Interviewer: The target is a YdhG-like domain-containing protein from Actinomycetes: MATRIAEPGEPIIEFFADWLDGISNPTNRAIAERILAWVHEEFPDLGYRFAWKQPMFTHHGTFIIGFSPATNHISFAPERAGIVKWEPQLKQRGLSYGKMMVRLPWDQPIPFDLLRDVIAFNIDDKRDVTSFWRK

The starting nanobody, numbered sequentially, is: QVQLVESGGGLVQAGGSLRLSCAASGITDNTFLLGWYRQAPGKERELVAGILGIFETTYYADSVKGRFTISRDNAKNTVYLQMNSLKPEDTAVYYCAAIEDPDGEYVYWGQGTQVTVSS

Designer: Every gain, loss or lack of effect described here is computed rather than measured.

Interviewer: What happens when binder Ile54 changes to Thr?

Designer: This CDR2 residue lies against target Met56, Phe63 and Trp133. The design ranks about the same, so the starting sequence remains the parent. Thr keeps only the Trp133 contact, suggesting that the others are dispensable or offset by small adjustments elsewhere.

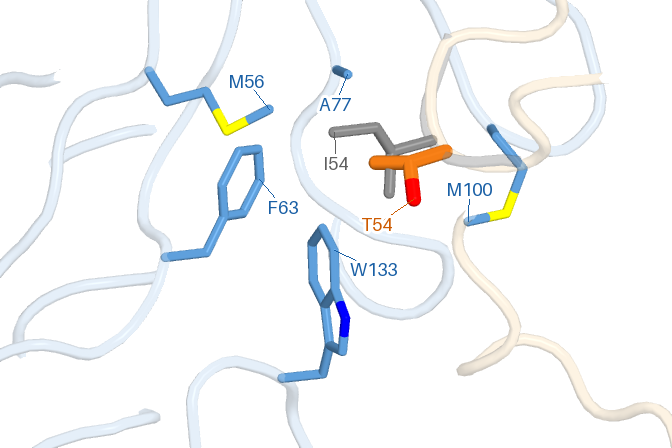
Ile54 to Thr, with the old side chain gray, the new one orange, and target residues including Met56, Phe63 and Trp133 blue. Each close-up shows one of several predicted models, with close polar atoms joined by dashes; the description keeps to bonds found in a majority of the models.

Interviewer: What about Phe32 to Leu with Glu100 to Gly?

Designer: Phe32 in CDR1 touches target Trp52, Met56 and Trp133, while Glu100 in CDR3 makes a backbone hydrogen bond to that same Trp133. Predicted affinity is higher, and this becomes the parent. Leu still meets both tryptophans, and Gly keeps the bond. The larger side chains seem unnecessary, though neither change can be credited alone.

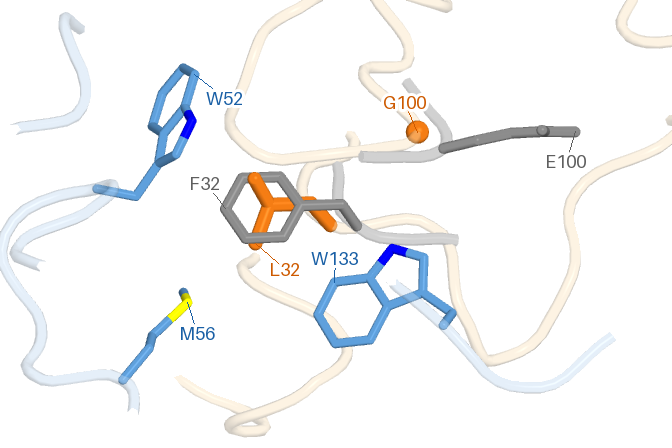
Phe32 to Leu and Glu100 to Gly, with target Trp52, Met56 and Trp133.

Interviewer: And Ile54 to Val, Tyr59 to Ser and Pro102 to Glu together?

Designer: In CDR2, Ile54 touches target Trp133, and Tyr59 target Met1. Pro102 in CDR3 rests against target Ala51 and Phe132, with a backbone hydrogen bond to target Thr3. The design ranks far worse. It cannot be placed reliably on the target. A charge at the largely nonpolar proline site may be costly, but the effects are inseparable.

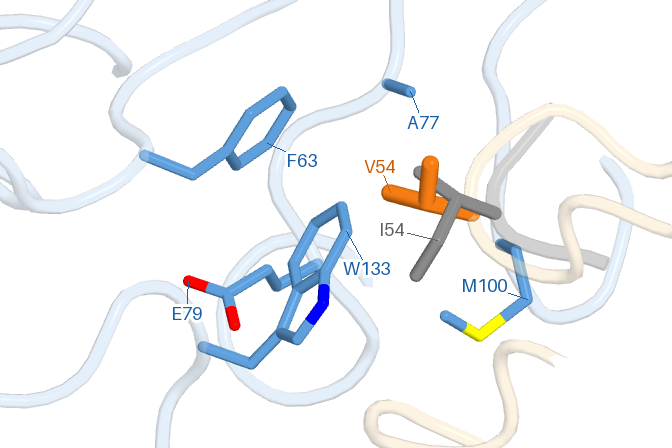
Ile54 to Val, with target Phe63, Ala77, Glu79, Met100 and Trp133.

Interviewer: How does Ile99 to Leu with Pro102 to Phe fare?

Designer: Ile99 in CDR3 contacts target Trp52, and Pro102 sits against target Ala51 and Phe132. Predicted binding is much weaker. Again no dependable arrangement emerges, so I can only suspect that Phe is too bulky or alters the loop's shape.

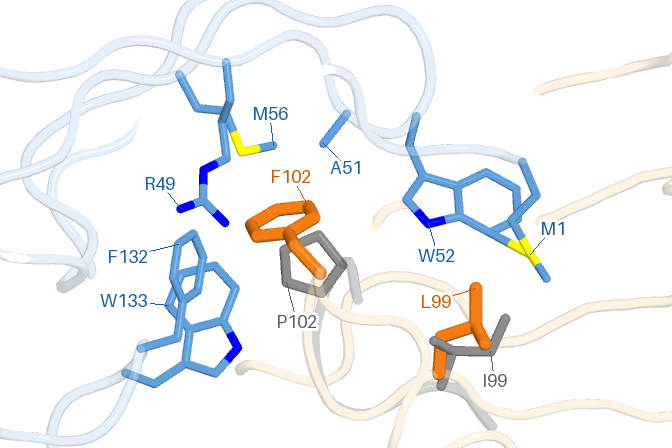
Ile99 to Leu and Pro102 to Phe, with target residues including Ala51, Trp52 and Phe132.

Interviewer: What does Val107 to Ala do?

Designer: This CDR3 valine has no lasting contact with the target. The design outperforms the parent in silico and replaces it. Ala makes no lasting contact either, but binder Thr31 now meets target Trp133, and binder Ile54 and Pro102 reach target Trp52. Some contacts go, including binder Asp29's salt bridge to target Lys99. The benefit is presumably indirect, perhaps through how the loop settles.

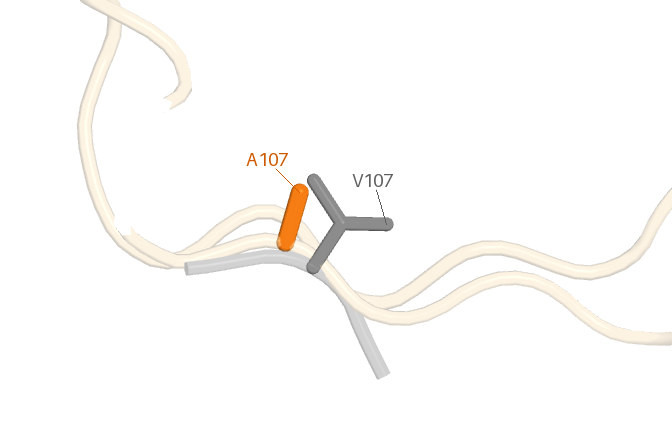
Val107 to Ala, with no target residue near enough to show.

Interviewer: And Leu33 to Ala?

Designer: Leu33 in CDR1 leans on target Trp52. Predicted affinity is lower, so the parent stays. Ala still reaches that tryptophan, but a lone methyl group probably covers less of its ring.

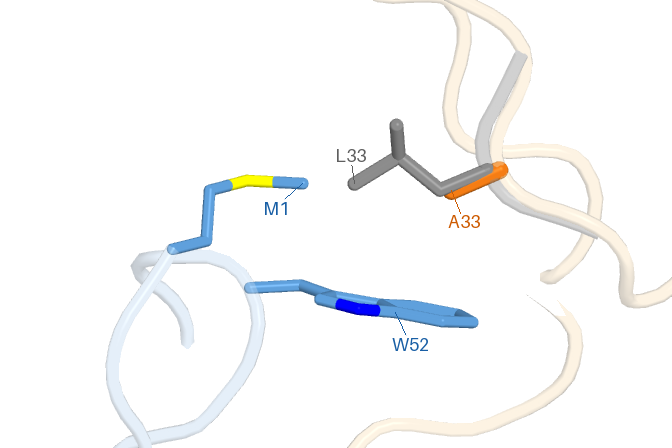
Leu33 to Ala, with target Met1 and Trp52.

Interviewer: Suppose Asn30 to Arg accompanies Leu33 to Ala?

Designer: Asn30 in CDR1 only grazes target Met100, while Leu33 contacts target Trp52. This pair ranks worse than the parent. Arg likewise just brushes the methionine and Ala keeps the tryptophan contact, so Arg apparently offers nothing to make up for the smaller side chain at 33.

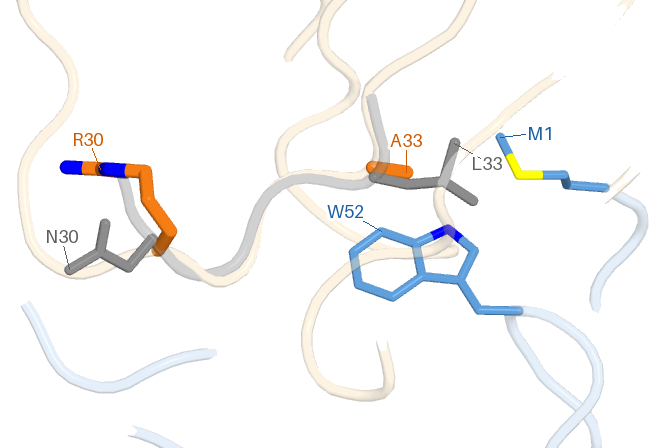
Leu33 to Ala and Asn30 to Arg, with target Met1 and Trp52.

Interviewer: What about Asn30 to Arg with Glu56 to Gly?

Designer: Asn30 is peripheral, whereas Glu56 in CDR2 lies along target Gly98 through Met101 and hydrogen bonds to the backbone of Lys99 and Met100 there. The design underperforms badly in silico. No trustworthy placement is found. Losing the glutamate's bonds is a plausible cause, though this pair alone cannot establish it.

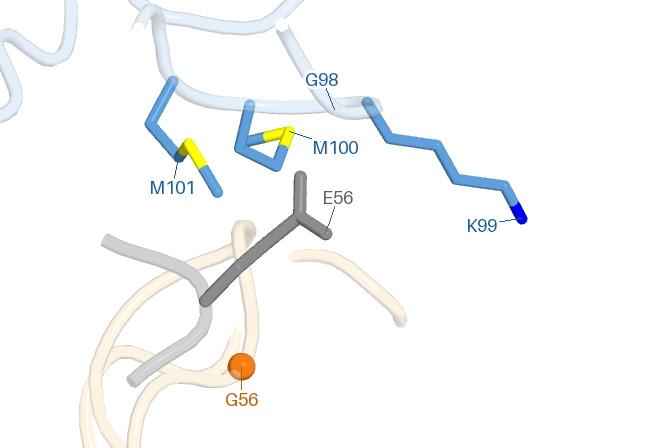
Glu56 to Gly, overlaid on the parent's pose, with target Gly98, Lys99, Met100 and Met101.

Interviewer: And Glu56 to Gly alone?

Designer: That removes the same side chain from the target's Gly98 to Met101 loop. Predicted binding is far weaker. Gly makes no stable contact, and although binder Asp29 regains its salt bridge to target Lys99, that does not compensate. The glutamate probably anchors CDR2 by accepting hydrogen bonds from the target backbone, and glycine may also loosen the loop.

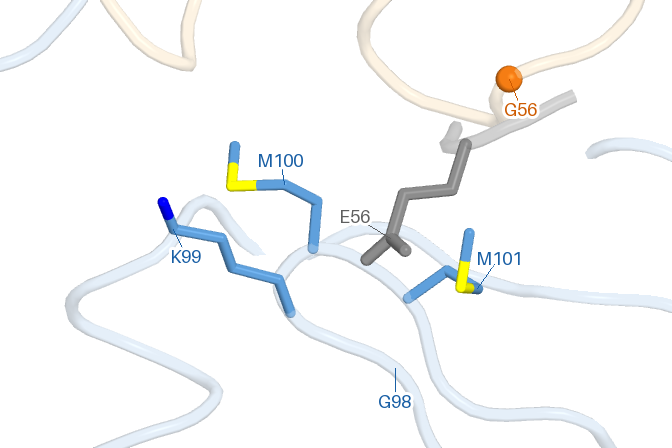
Glu56 to Gly, with target Gly98, Lys99, Met100 and Met101.

Interviewer: What if Asn30 to Arg, Leu33 to Ala and Glu56 to Gly are combined?

Designer: The old residues respectively skim target Met100, touch target Trp52 and hold the target's Gly98 to Met101 loop. The combination ranks far worse. Arg now makes a backbone hydrogen bond to target Trp133 and lies along it, Arg134 and Lys135, while Ala stays on target Trp52. Gly remains disengaged, which likely outweighs those new contacts.

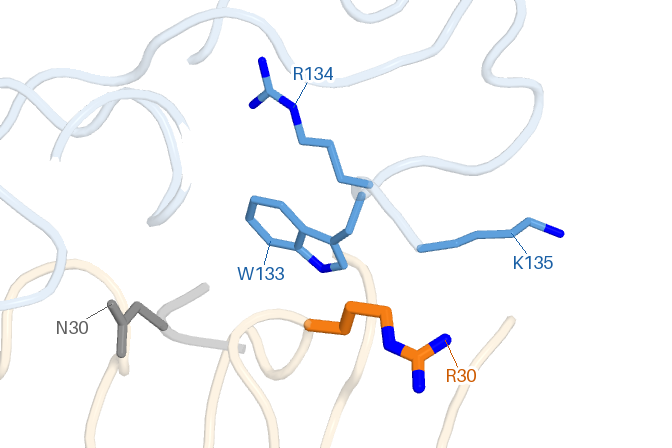
Asn30 to Arg, with the parent overlaid on the new pose beside target Trp133, Arg134 and Lys135.

Interviewer: How about Phe55 to Gly?

Designer: This CDR2 ring lies across the target's strands, touching Gln54, Met56, Gly66, Phe67, Ser68 and Ala77. Predicted affinity is much lower. The binder shifts, and Gly only just reaches target Ser68, Ser75 and Met101. The broad, flat ring seems to fill this surface and help set the binder's orientation.

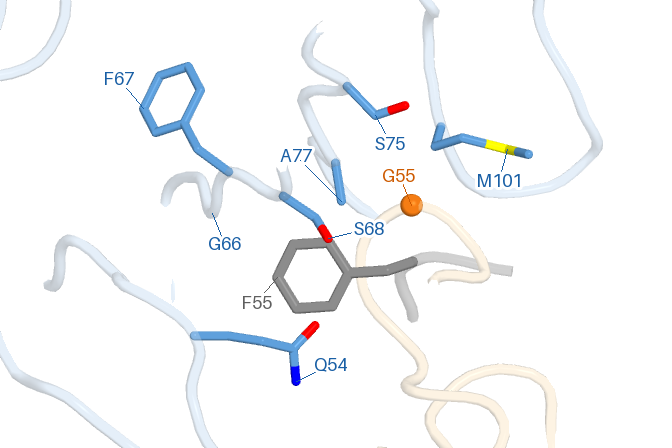
Phe55 to Gly, with target residues including Gln54, Gly66, Phe67, Ser68 and Ala77.

Interviewer: What comes of Pro102 to Ser?

Designer: In this parent, the proline nestles among target Ala51, Trp52, Met56, Phe132 and Trp133, its backbone bonded to target Thr3. The design ranks far worse. Ser keeps that bond and adds one to target Arg49, but of the nonpolar partners only Phe132 remains. An extra hydrogen bond apparently cannot replace proline's fit and rigidity.

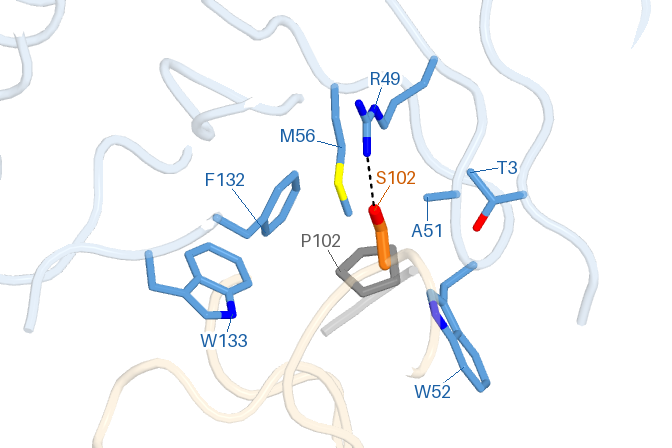
Pro102 to Ser, with target residues including Thr3, Arg49, Trp52 and Phe132.

Interviewer: And Asn30 to Arg, Leu33 to Ala and Gly53 to Leu?

Designer: Asn30 and CDR2's Gly53 have only glancing contact with target Met100, and Leu33 touches target Trp52. Predicted binding is stronger, making this the new parent. Arg lies against target Trp133 with a backbone hydrogen bond to it, and Ala retains target Trp52. Binder Asp29 gains contact with target Arg80 and a salt bridge to target Lys99.

Since the other two changes ranked worse on the same parent, Gly53 to Leu makes the difference in this combination. Yet Leu itself merely brushes target Met100, so its contacts do not explain why. It may restrict CDR2's backbone or reposition neighbouring CDR1.

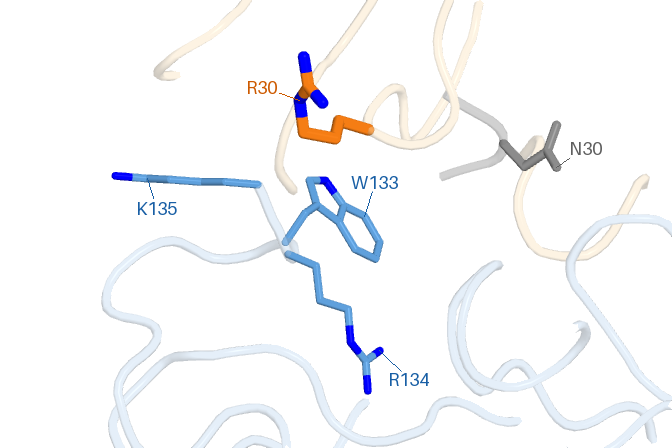
Asn30 to Arg, with the earlier binder overlaid on the new pose beside target Trp133, Arg134 and Lys135.

Interviewer: What does Pro102 to Leu do?

Designer: Proline here touches target Ala51 and Phe132 and bonds through its backbone to target Thr3. The design underperforms by a wide margin in silico. Leu preserves these contacts and adds target Arg49 and Met56, so its contacts do not account for the drop. As polar Ser and nonpolar Leu both fare poorly, proline's constraint on the backbone is probably what matters.

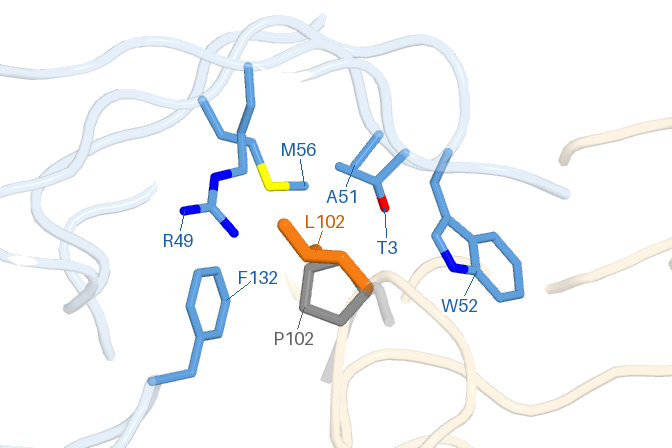
Pro102 to Leu, with target residues including Thr3, Arg49, Ala51, Met56 and Phe132.

Interviewer: And Ile99 to Thr?

Designer: Ile99 now has only marginal contact with target Trp52. Predicted affinity is lower, and Ile stays. Thr's contact is equally faint, leaving no clear explanation. Perhaps the more hydrophobic residue supports the binder's own loops.

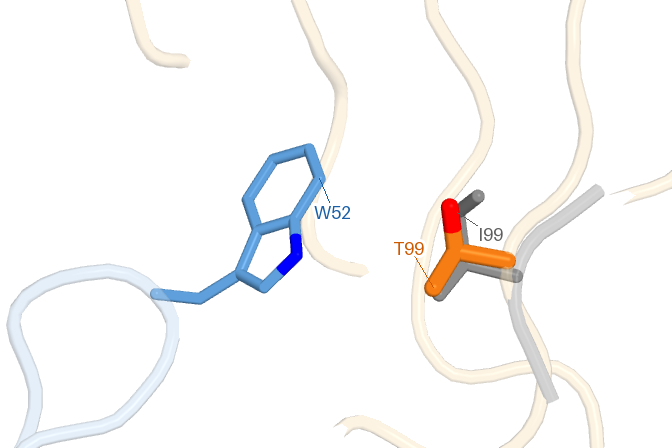
Ile99 to Thr, with target Trp52.

Interviewer: How does Phe55 to Tyr with Pro102 to Trp fare?

Designer: Phe55 covers target Gln54, Gly66 through Ser68, and Ser75 through Ala77, while Pro102 meets target Thr3, Ala51 and Phe132. Predicted binding is far weaker. Tyr stays on the strands and hydrogen bonds to the backbone of target Gly66 and Phe67. Trp keeps only target Phe132. The other proline replacements make Trp the likelier cause, but Tyr's own effect is unknown.

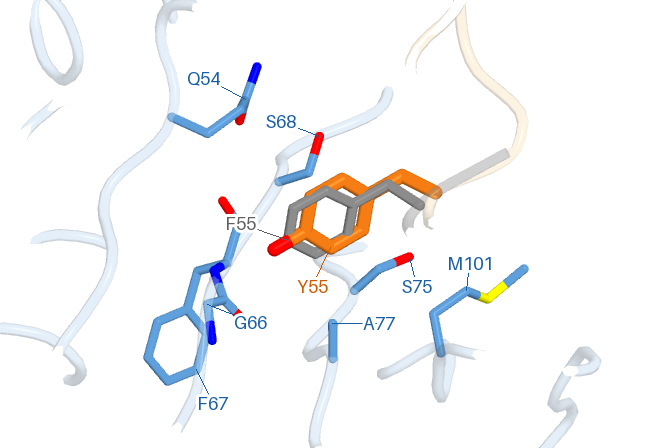
Phe55 to Tyr, with target residues including Gly66, Phe67, Ser68, Ser75 and Ala77.

Interviewer: Which design is best overall?

Designer: The one carrying Asn30 to Arg, Phe32 to Leu, Leu33 to Ala, Gly53 to Leu, Glu100 to Gly and Val107 to Ala. It ranks far better than the start, with a confidently predicted interface.

Its sequence is: QVQLVESGGGLVQAGGSLRLSCAASGITDRTLALGWYRQAPGKERELVAGILLIFETTYYADSVKGRFTISRDNAKNTVYLQMNSLKPEDTAVYYCAAIGDPDGEYAYWGQGTQVTVSS

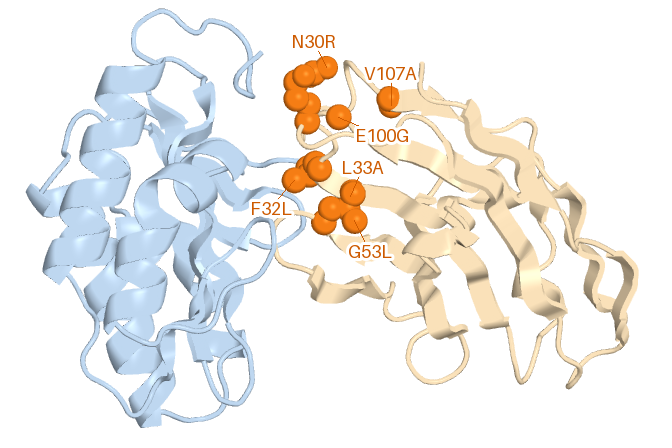
The final complex, with the target pale blue, the binder pale orange and side chains that differ from the start as orange spheres.

Interviewer: What does this target want from a binder?

Designer: The predictions favor three anchors on the binder: an aromatic Phe55 across the target's strands, a Glu56 carboxylate bonded to the backbone around target Lys99, and a rigid Pro102 beside target Ala51 and Phe132. In the best design, Glu56 also forms a salt bridge with target Arg103.

Around these, they favor nonpolar cover for target Trp52 and Trp133, supplied by binder residues such as Leu32, Leu52 and Ile54, plus backbone hydrogen bonds to Trp133 from binder positions 30 and 100. They prefer Ile to Thr at binder position 99 and Ala to Val at 107, and favor Arg30 and Ala33 only alongside Leu53.

They disfavor cutting position 55 or 56 down to glycine, shrinking Leu33 on its own, and replacing Pro102, even with a residue that touches more of the target.